The target is a purine nucleoside phosphorylase from Oceanirhabdus: MLNDFKEKIVKNFKFYNFSTEKAEIFFSTNINGIDFKKDTKEGKRFLSMLPEWFNFEKVIYLNQTHSNDILVDPKEVIDGDGIITSKEKVAIGVFGADCTPIIIHDKHNGIVGAVHSGWKGTLNGILTECIQKLINSFNSKCNDIEIFIGPHARRCCYEVNYELIDEFNSKELYRGHINDGRMLNLTECIKLQLKELGIKEENIHDIGKCTICNKEFHSYRRDKESSGRNFAFVFLK

The starting binder is a nanobody (VHH): EVQLVESGGGVVQPGGSLRLSCVASRITSDINIKAWYRQTPGNQRDWLATITPQGETFYADSVKGRFTVSRDNAKNTVYLQMNSLRPEDTALYYCRDPPRDYWGQGTLVTVSS

The predicted pose of the binder on its target:
């Protein structure tokens, strides 16, 4: 019953999966060459296969720009970094190679969200923007919200310059909490946002996997221009 | 940009009560989540309480049962009722409009015999 992520193999490709009563959450790996880089033929092909593989109708994603922009039921690929839907059998997802994918689920109202939280989105609180939109637009309660933090660049590997450290420490929410020398802890920044929102620790499901040191994930910091993309997605059953 | 103004601070004896207010302007924001923090000199700001537009409330363990957050959405105002005050509650109290780095200037609470 506890919130363990489980491995799921589909056509020799590996995903991590978490199931709730109303939703299915997935984080892709790079195992056996799967790559969700959406501007390539192979990335488009893999995206197109997800409905059959996981029994949903279509997948929705965005042209990510490291913004704080949250879209509700976008009808086409447009600029933004978060998606919300209440539609059943419609998957929403975000791409990454080190940036933090976060899945949000209102388990009472049957609503899901997906946000792309790179360092800019983390600094500026895209996760909080998404949750406030759930509250304001869907009458969600924070007590009904579960959070799923996917593979991303973690403190063990995410070395940055002191200018960026200073920028995070200039925000009172983050000051004094978020670094060990030059190692930036984006995970802690995300958890500080959630604590302020009253999201209970038992409702925060962190997969705990770093994309940089764990070679089963695509990582831009590690592989640069040859990196593919991971895909984090969720759908209501 | 949201402008936040805290008020209601003062000097009170241990065991006393105070009610803080935070008025938010409507220049750029709608009714949203508001949070209360406090800070002693040289320390980080500590989260105390959060209230949603619908009135859902959350508290830090250190103040649970003694502090109550409430809001009046028509006045764009949030309140912090502080009961059973202790010397360690002496601090500058801030309200905040997440996720933006919008804070008030603070109101000082001193609990002293």
């Amino acid at each position: 019953m506890l919130n363990d992520f489980k491995e799921k193999i589909v056509k020799n490709f590996k995903f991590y999966n978490f199931s709730t009563e109303k939703a299915e959450i997935f984080f892709s790996t790079n195992i056996n060459g799967i790559d969700f880089k959406k501007d390539t033929k192979e990335g488009k092909r893999f995206l197109s296969m997800l409905p059959e593989w996981f029994n949903f109708e279509k997948v929705i994603y965005l042209n990510q720009t490291h913004s704080n922009d949250i879209l509700v039921d976008p009808k086409e690929v447009i600029d933004g970094d978060g998606i919300i839907t209440s539609k059943e059998k419609v998957a929403i997802g975000v791409f990454g190679a080190d940036c933090t994918p976060i899945i949000i689920h209102d388990k009472h109202n049957g609503i899901v969200g997906a946000v792309h939280s790179g360092w800019k989105g983390t600094l500026n609180g895209i996760l909080t923007e998404c949750i406030q939109k759930l509250i304001n637009s869907f009458n969600s309660k924070c007590n009904d919200i579960e959070i799923f933090i996917g593979p991303h660049a973690r403190r063990c590997c995410y070395e940055v310059n002191y200018e960026l450290i200073d920028e995070f420490n200039s925000k009172e929410l983050y000051r004094g909490h978020i670094n060990d020398g030059r190692m930036l802890n984006l995970t802690e920044c995300i958890k500080l946002q959630l604590k302020e929102l009253g999201i209970k620790e038992e409702n925060i499901h962190d997969i705990g996997k770093c994309t940089i040191c764990n070679k089963e994930f695509h990582s831009y910091r590690r592989d640069k221009e040859s990196s593919g993309r991971n895909f984090a997605f969720v759908f209501l059953k | 940009e949201v402008q936040l103004v805290e008020s209601g601070g003062g000097v009170v004896q241990p065991g006393g009560s105070l009610r803080l207010s935070c008025v938010a302007s409507r220049i750029t924001s709608d009714i949203n989540i508001k949070a209360w923090y406090r800070q002693t000199p040289g320390n980080q700001r500590d989260w105390l309480a959060t209230i949603t537009p619908q009135g859902e409330t959350f508290y830090a363990d250190s103040v649970k049962g003694r502090f109550t957050v409430s809001r009046d959405n028509a006045k764009n105002t949030v309140y912090l009722q502080m009961n059973s005050l202790r010397p360690e509650d002496t601090a500058l109290y801030y309200c905040r409009d997440p996720p933006r780095d919008y804070w008030g200037q603070g109101t000082l609470v001193t609990v002293s015999s």

Residues are numbered sequentially along each chain, not by an antibody scheme. All structures and outcomes are computed rather than measured, with effects on binding judged from predicted complexes.

The site spans a target helix bearing T128, E129, Q132, I135 and N136, the nearby stretch K141 to N143, a helix end at K195 to G198, and a loop from K171 to H177. In the starting model, the binder's CDR1 lies against the first helix, CDR2 reaches toward target C142, and CDR3 and the framework meet the loop. Target E196 is surrounded by binder residues, including Y37, T50 and R96. Each mutant is made from the best design so far, called the incumbent, and compared with it.

## Mutant 1: F58->T

The F58->T mutant is predicted to bind about as well as the incumbent. In CDR2, the phenylalanine ring rests on target C142, N143 and G198, whereas the shorter threonine reaches only G198. Binder T50 gains contact with target L197, and binder W47 loses contact with target E196. The ring appears dispensable, but the mutation offers no advantage and is not kept.

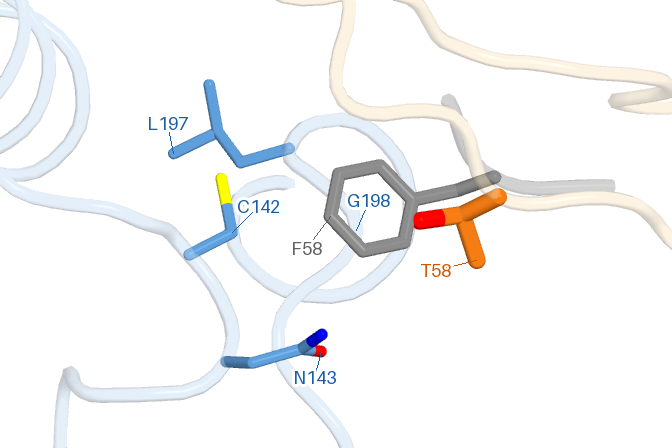
F58->T near target C142, N143, L197 and G198, with the old side chain in gray, the new one in orange and target residues in blue. Here and below, any dashes link polar atoms that lie close in one sampled model; the description keeps to bonds found in a majority of the models.

## Mutant 2: P99->H

The complex bearing P99->H is likely far looser than that of the incumbent. This CDR3 proline sits against target G125, T128 and E129. With histidine, no reliable binding mode emerges, so there are no new contacts to compare. The larger ring may not fit against the helix, or the loop may depend on proline's rigidity.

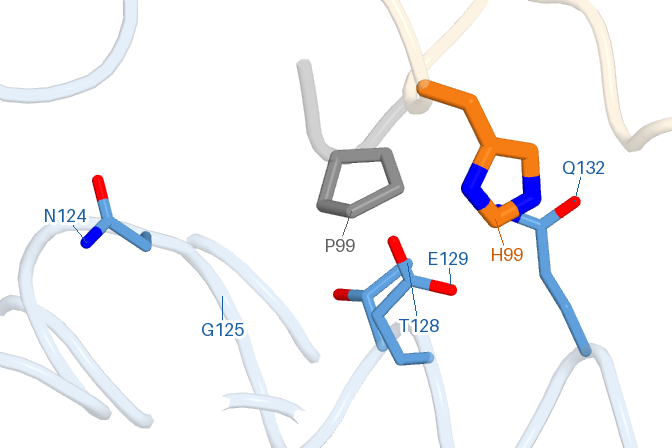
P99->H laid onto the incumbent's pose, near target G125, T128, E129 and Q132.

## Mutant 3: E56->L

When E56->L is introduced, predicted binding declines sharply. The CDR2 glutamate lies along target K141 and C142, and hydrogen-bonds to the backbone of C142 and N143 and to the N143 side chain. The leucine mutant cannot be placed on the target with confidence, plausibly because a hydrocarbon side chain makes none of these bonds.

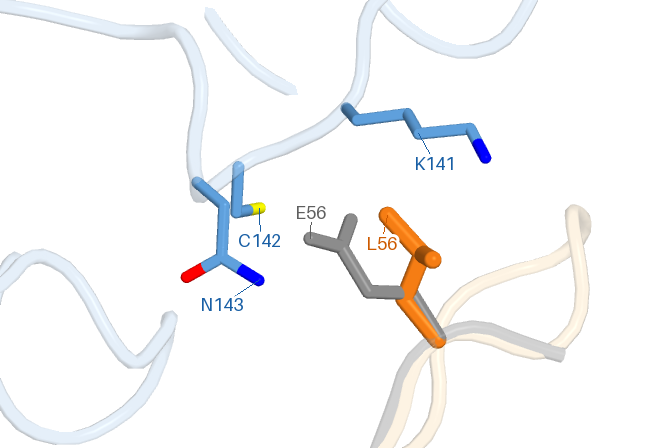
E56->L laid onto the incumbent's pose, beside target K141, C142 and N143.

## Mutant 4: N32->D

Computed binding of the N32->D mutant is worse than the incumbent's. The CDR1 asparagine only grazes target Q132, and aspartate makes no consistent contact. The backbone of binder I33 also loses its hydrogen bond to Q132, and binder P53 parts from target I135. Since the two side chains are similar in shape, the added charge may be unsettling the neighboring residues.

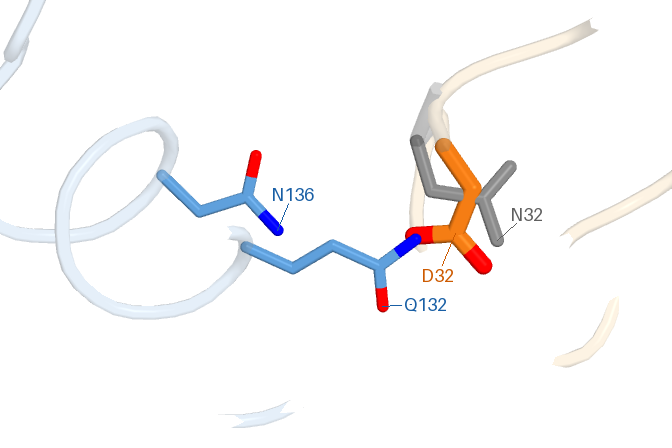
N32->D near target Q132 and N136.

## Mutant 5: I31->G

With I31->G, the complex is likely tighter than with the incumbent. The CDR1 isoleucine makes only glancing contact with target N136, and glycine is similarly peripheral, brushing Q132 and N136. These contacts do not explain the gain, although removing a branched side chain may let the loop settle against the helix. This mutant becomes the incumbent.

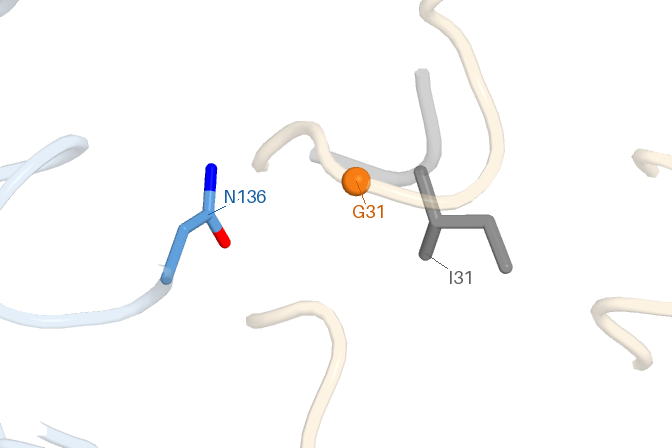
I31->G beside target N136.

## Mutant 6: E56->W

Introducing E56->W greatly weakens predicted binding. The glutamate's hydrogen bonds to target C142 and N143 give way to no dependable pose at all. Tryptophan is bulky and, like leucine, has no side-chain hydrogen-bond acceptor, which suggests that extra surface cannot replace the polar pairing here.

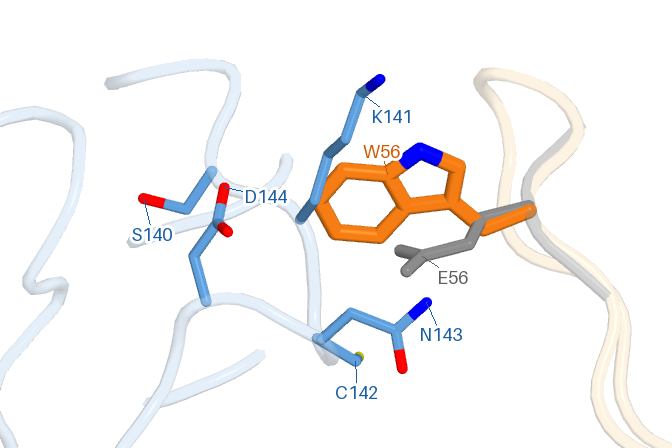
E56->W laid onto the incumbent's pose, beside target S140 to D144.

## Mutant 7: D101->R

The D101->R mutant is predicted to bind far worse than the incumbent. The CDR3 aspartate lies against target K171. With arginine, the binder adopts a different pose, in which the new side chain forms a salt bridge with target E129 and a hydrogen bond with Q132. Repulsion from K171 may drive the shift, and the new pairings evidently do not make up for leaving the original arrangement.

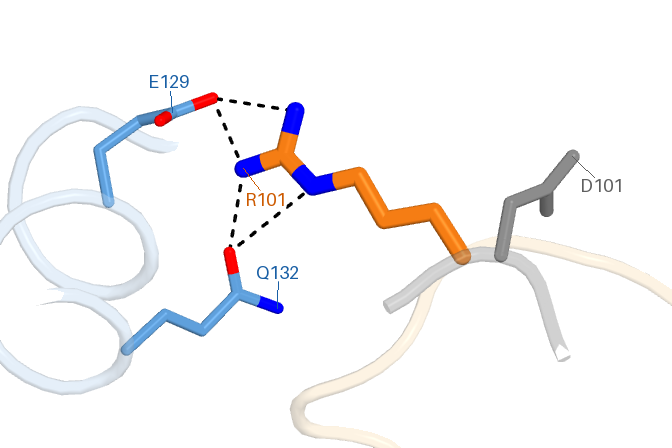
D101->R with the incumbent laid onto the mutant's pose, near target E129 and Q132.

## Mutant 8: I33->N

The complex formed with I33->N is likely much looser than the incumbent's. This CDR1 isoleucine nestles among target Q132, I135 and L197. Asparagine gives up that packing and has only a hydrogen bond from its backbone to Q132, while binder P99 loses contact with target G125. A polar amide is probably a poor partner for the hydrophobic patch formed by I135 and L197.

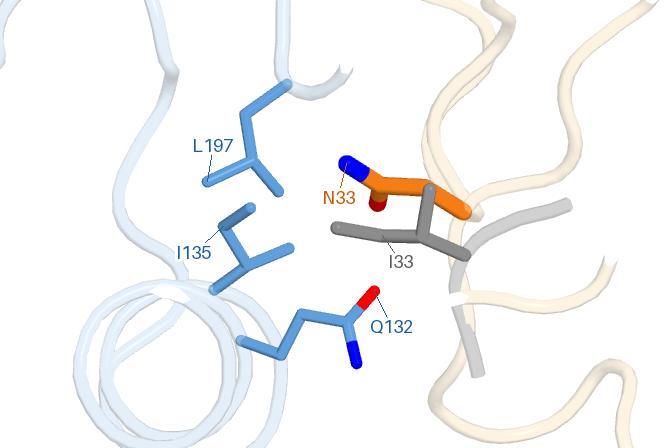
I33->N among target Q132, I135 and L197.

## Mutant 9: P98->H

When P98->H is introduced, modelled binding falls steeply. The CDR3 proline touches target E196, and its backbone hydrogen-bonds to Q132. Histidine contacts T128 and E196 and forms a hydrogen bond with the latter, but the bond to Q132 disappears and binder P99 leaves target G125. The new contacts may come at the expense of the loop shape that proline maintains.

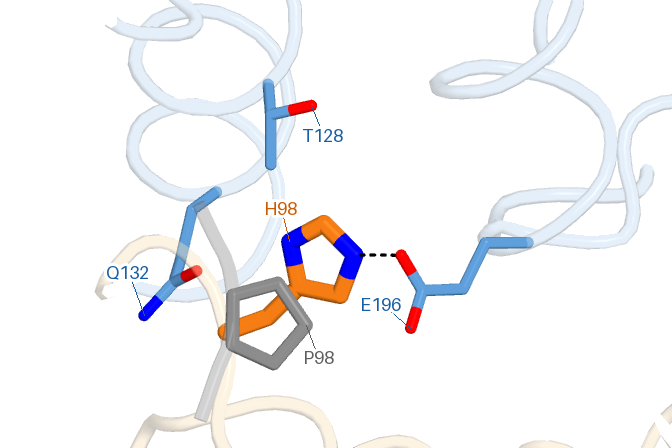
P98->H near target T128, Q132 and E196.

## Mutant 10: E56->H

Predicted binding of the E56->H mutant is far worse than the incumbent's. Histidine still touches target K141 but makes none of the glutamate's hydrogen bonds to C142 and N143, and binder F58 loses contact with N143. Together with the leucine and tryptophan results, this suggests that the position needs the reach and acceptor geometry of the carboxylate, and that polarity alone is not enough.

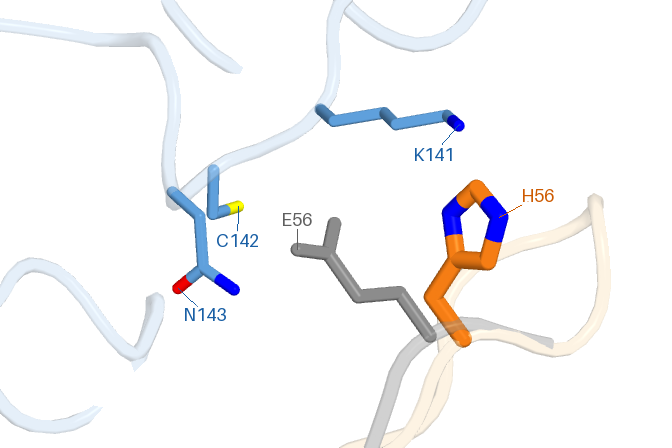
E56->H beside target K141, C142 and N143.

## Mutant 11: Q54->S

The complex bearing Q54->S is likely looser than that of the incumbent. The CDR2 glutamine hydrogen-bonds to the backbone of target I135, whereas serine has no lasting contact with the target. Its hydroxyl is probably too close to the binder's own backbone to bridge the gap.

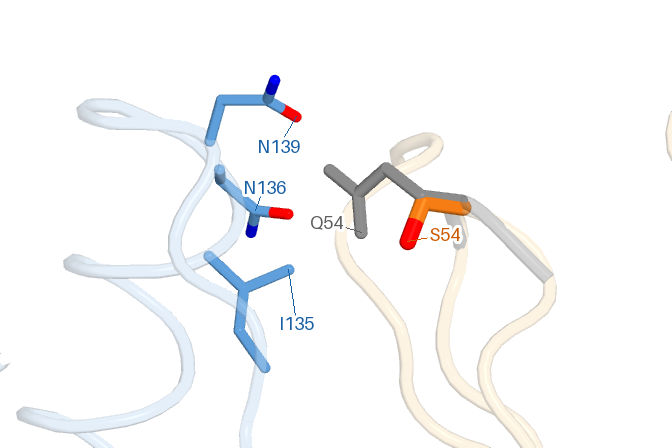
Q54->S near target I135, N136 and N139.

## Mutant 12: T50->S

Introducing T50->S improves predicted binding. Both residues at this CDR2 position hydrogen-bond to the backbone of target E196, so the mutation removes a methyl group while preserving the bond. Binder D101 gains a hydrogen bond to the backbone of target E172, and binder Y37 loses its packing against E196. The smaller residue may allow the binder to seat a little differently. This mutant, which also carries G31, becomes the incumbent.

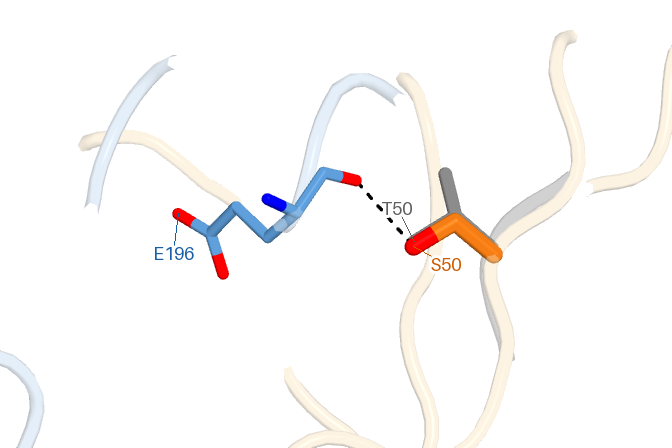
T50->S beside target E196.

## Mutant 13: D101->K

The D101->K mutant is expected to bind far worse than the incumbent. The aspartate now both touches target K171 and hydrogen-bonds to the backbone of E172, while lysine leaves the binder without a credible pose. As with arginine, the likely cause is a long, positively charged side chain placed next to K171.

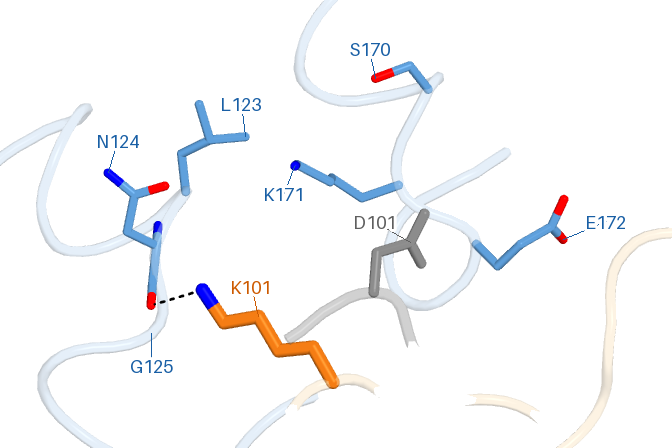
D101->K with target L123 to G125 and S170 to E172.

## Mutant 14: N32->Y

With N32->Y, the complex is likely tighter than with the incumbent. Asparagine now rests on target Q132, as does tyrosine, so the differences lie nearby. The backbone of binder G31 gains a hydrogen bond to Q132, and binder P53 meets target I135. Binder P99 trades target G125 and E129 for Q132, and binder I33 loses I135. Unlike aspartate, the neutral ring may help gather the loops around Q132. This mutant becomes the incumbent, retaining G31 and S50.

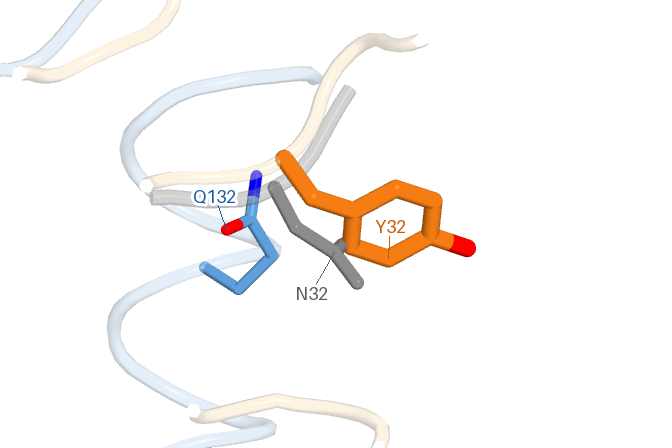
N32->Y beside target Q132.

## Mutant 15: S50->R

When S50->R is introduced, predicted binding drops sharply. Serine hydrogen-bonds to the backbone of target E196, but the arginine mutant has no trustworthy placement, even though that glutamate offers an opposite charge. Given the gain on going from threonine to serine, the space is probably too small for arginine.

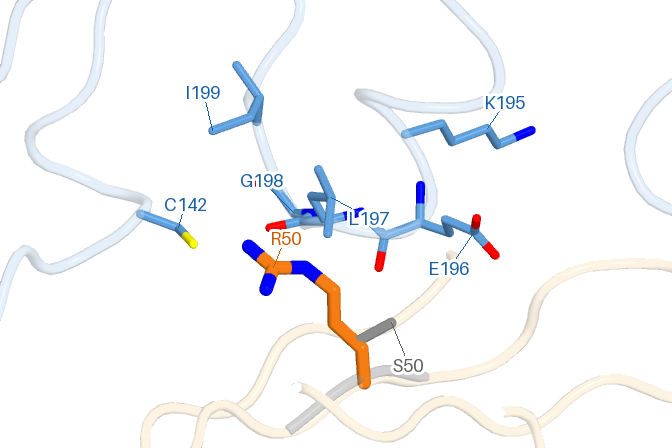
S50->R laid onto the incumbent's pose, near target C142 and K195 to I199.

## Mutant 16: Q54->N

Computed binding of the Q54->N mutant is about equal to the incumbent's. The shorter amide exchanges a hydrogen bond to the backbone of target I135 for one to N139. Binder I33 regains contact with I135, and binder Q44 gains a hydrogen bond to the backbone of target R175. Asparagine, unlike serine, still finds a partner, which may explain why it is tolerated. The incumbent is unchanged.

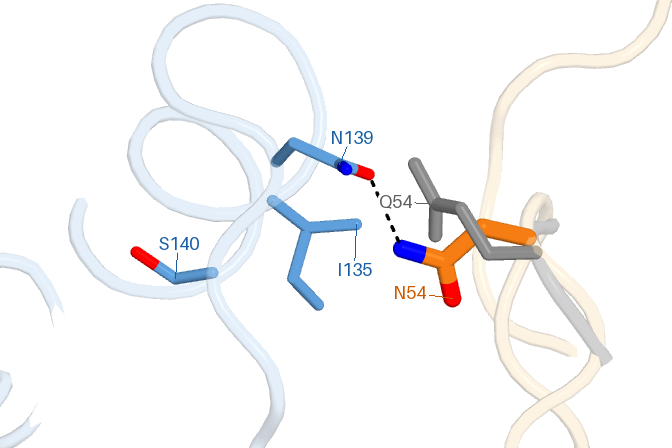
Q54->N near target I135, N139 and S140.

## Design and target preferences

The best design overall combines I31->G, T50->S and N32->Y: EVQLVESGGGVVQPGGSLRLSCVASRITSDGYIKAWYRQTPGNQRDWLASITPQGETFYADSVKGRFTVSRDNAKNTVYLQMNSLRPEDTALYYCRDPPRDYWGQGTLVTVSS

It is predicted to bind far better than the starting nanobody, and its interface is modelled with confidence.

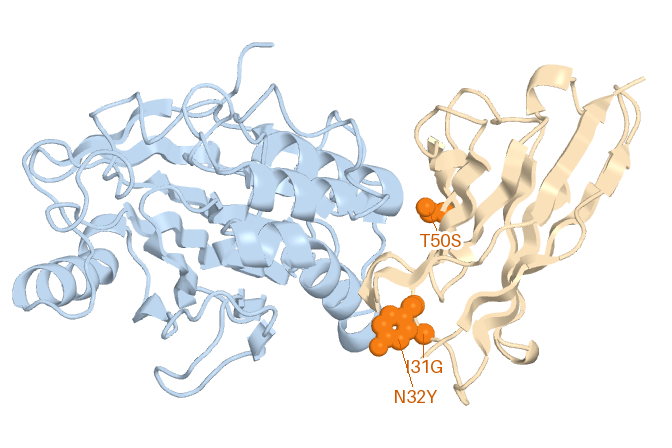
The whole final complex, with the target in pale blue, the binder in pale orange and side chains that differ from the start as orange spheres.

Along the target helix bearing Q132, the predictions favor glycine at binder position 31, tyrosine at 32 and a hydrophobic residue at 33. In the final model, the backbones of G31 and I33 hydrogen-bond to Q132, G31 also bonds to target N136, and I33 covers target L197. Both CDR3 prolines, P98 and P99, are preferred to histidine.

Around target E196, they favor a small hydroxyl side chain at binder position 50. Binder Y37 and R96 add a hydrogen bond and a salt bridge to E196, and binder R45 pairs with target E172, although these positions are untested. The acidic residues matter greatly in the models: binder E56 bonds to target C142 and N143, and binder D101 forms a salt bridge with target K171. Position 54 accepts either glutamine or asparagine, and position 58 tolerates threonine in place of phenylalanine.

The predictions disfavor positive charge at binder position 101, a long side chain at 50, a polar amide at 33, negative charge at 32, a side chain as short as serine at 54, and every tested replacement of E56.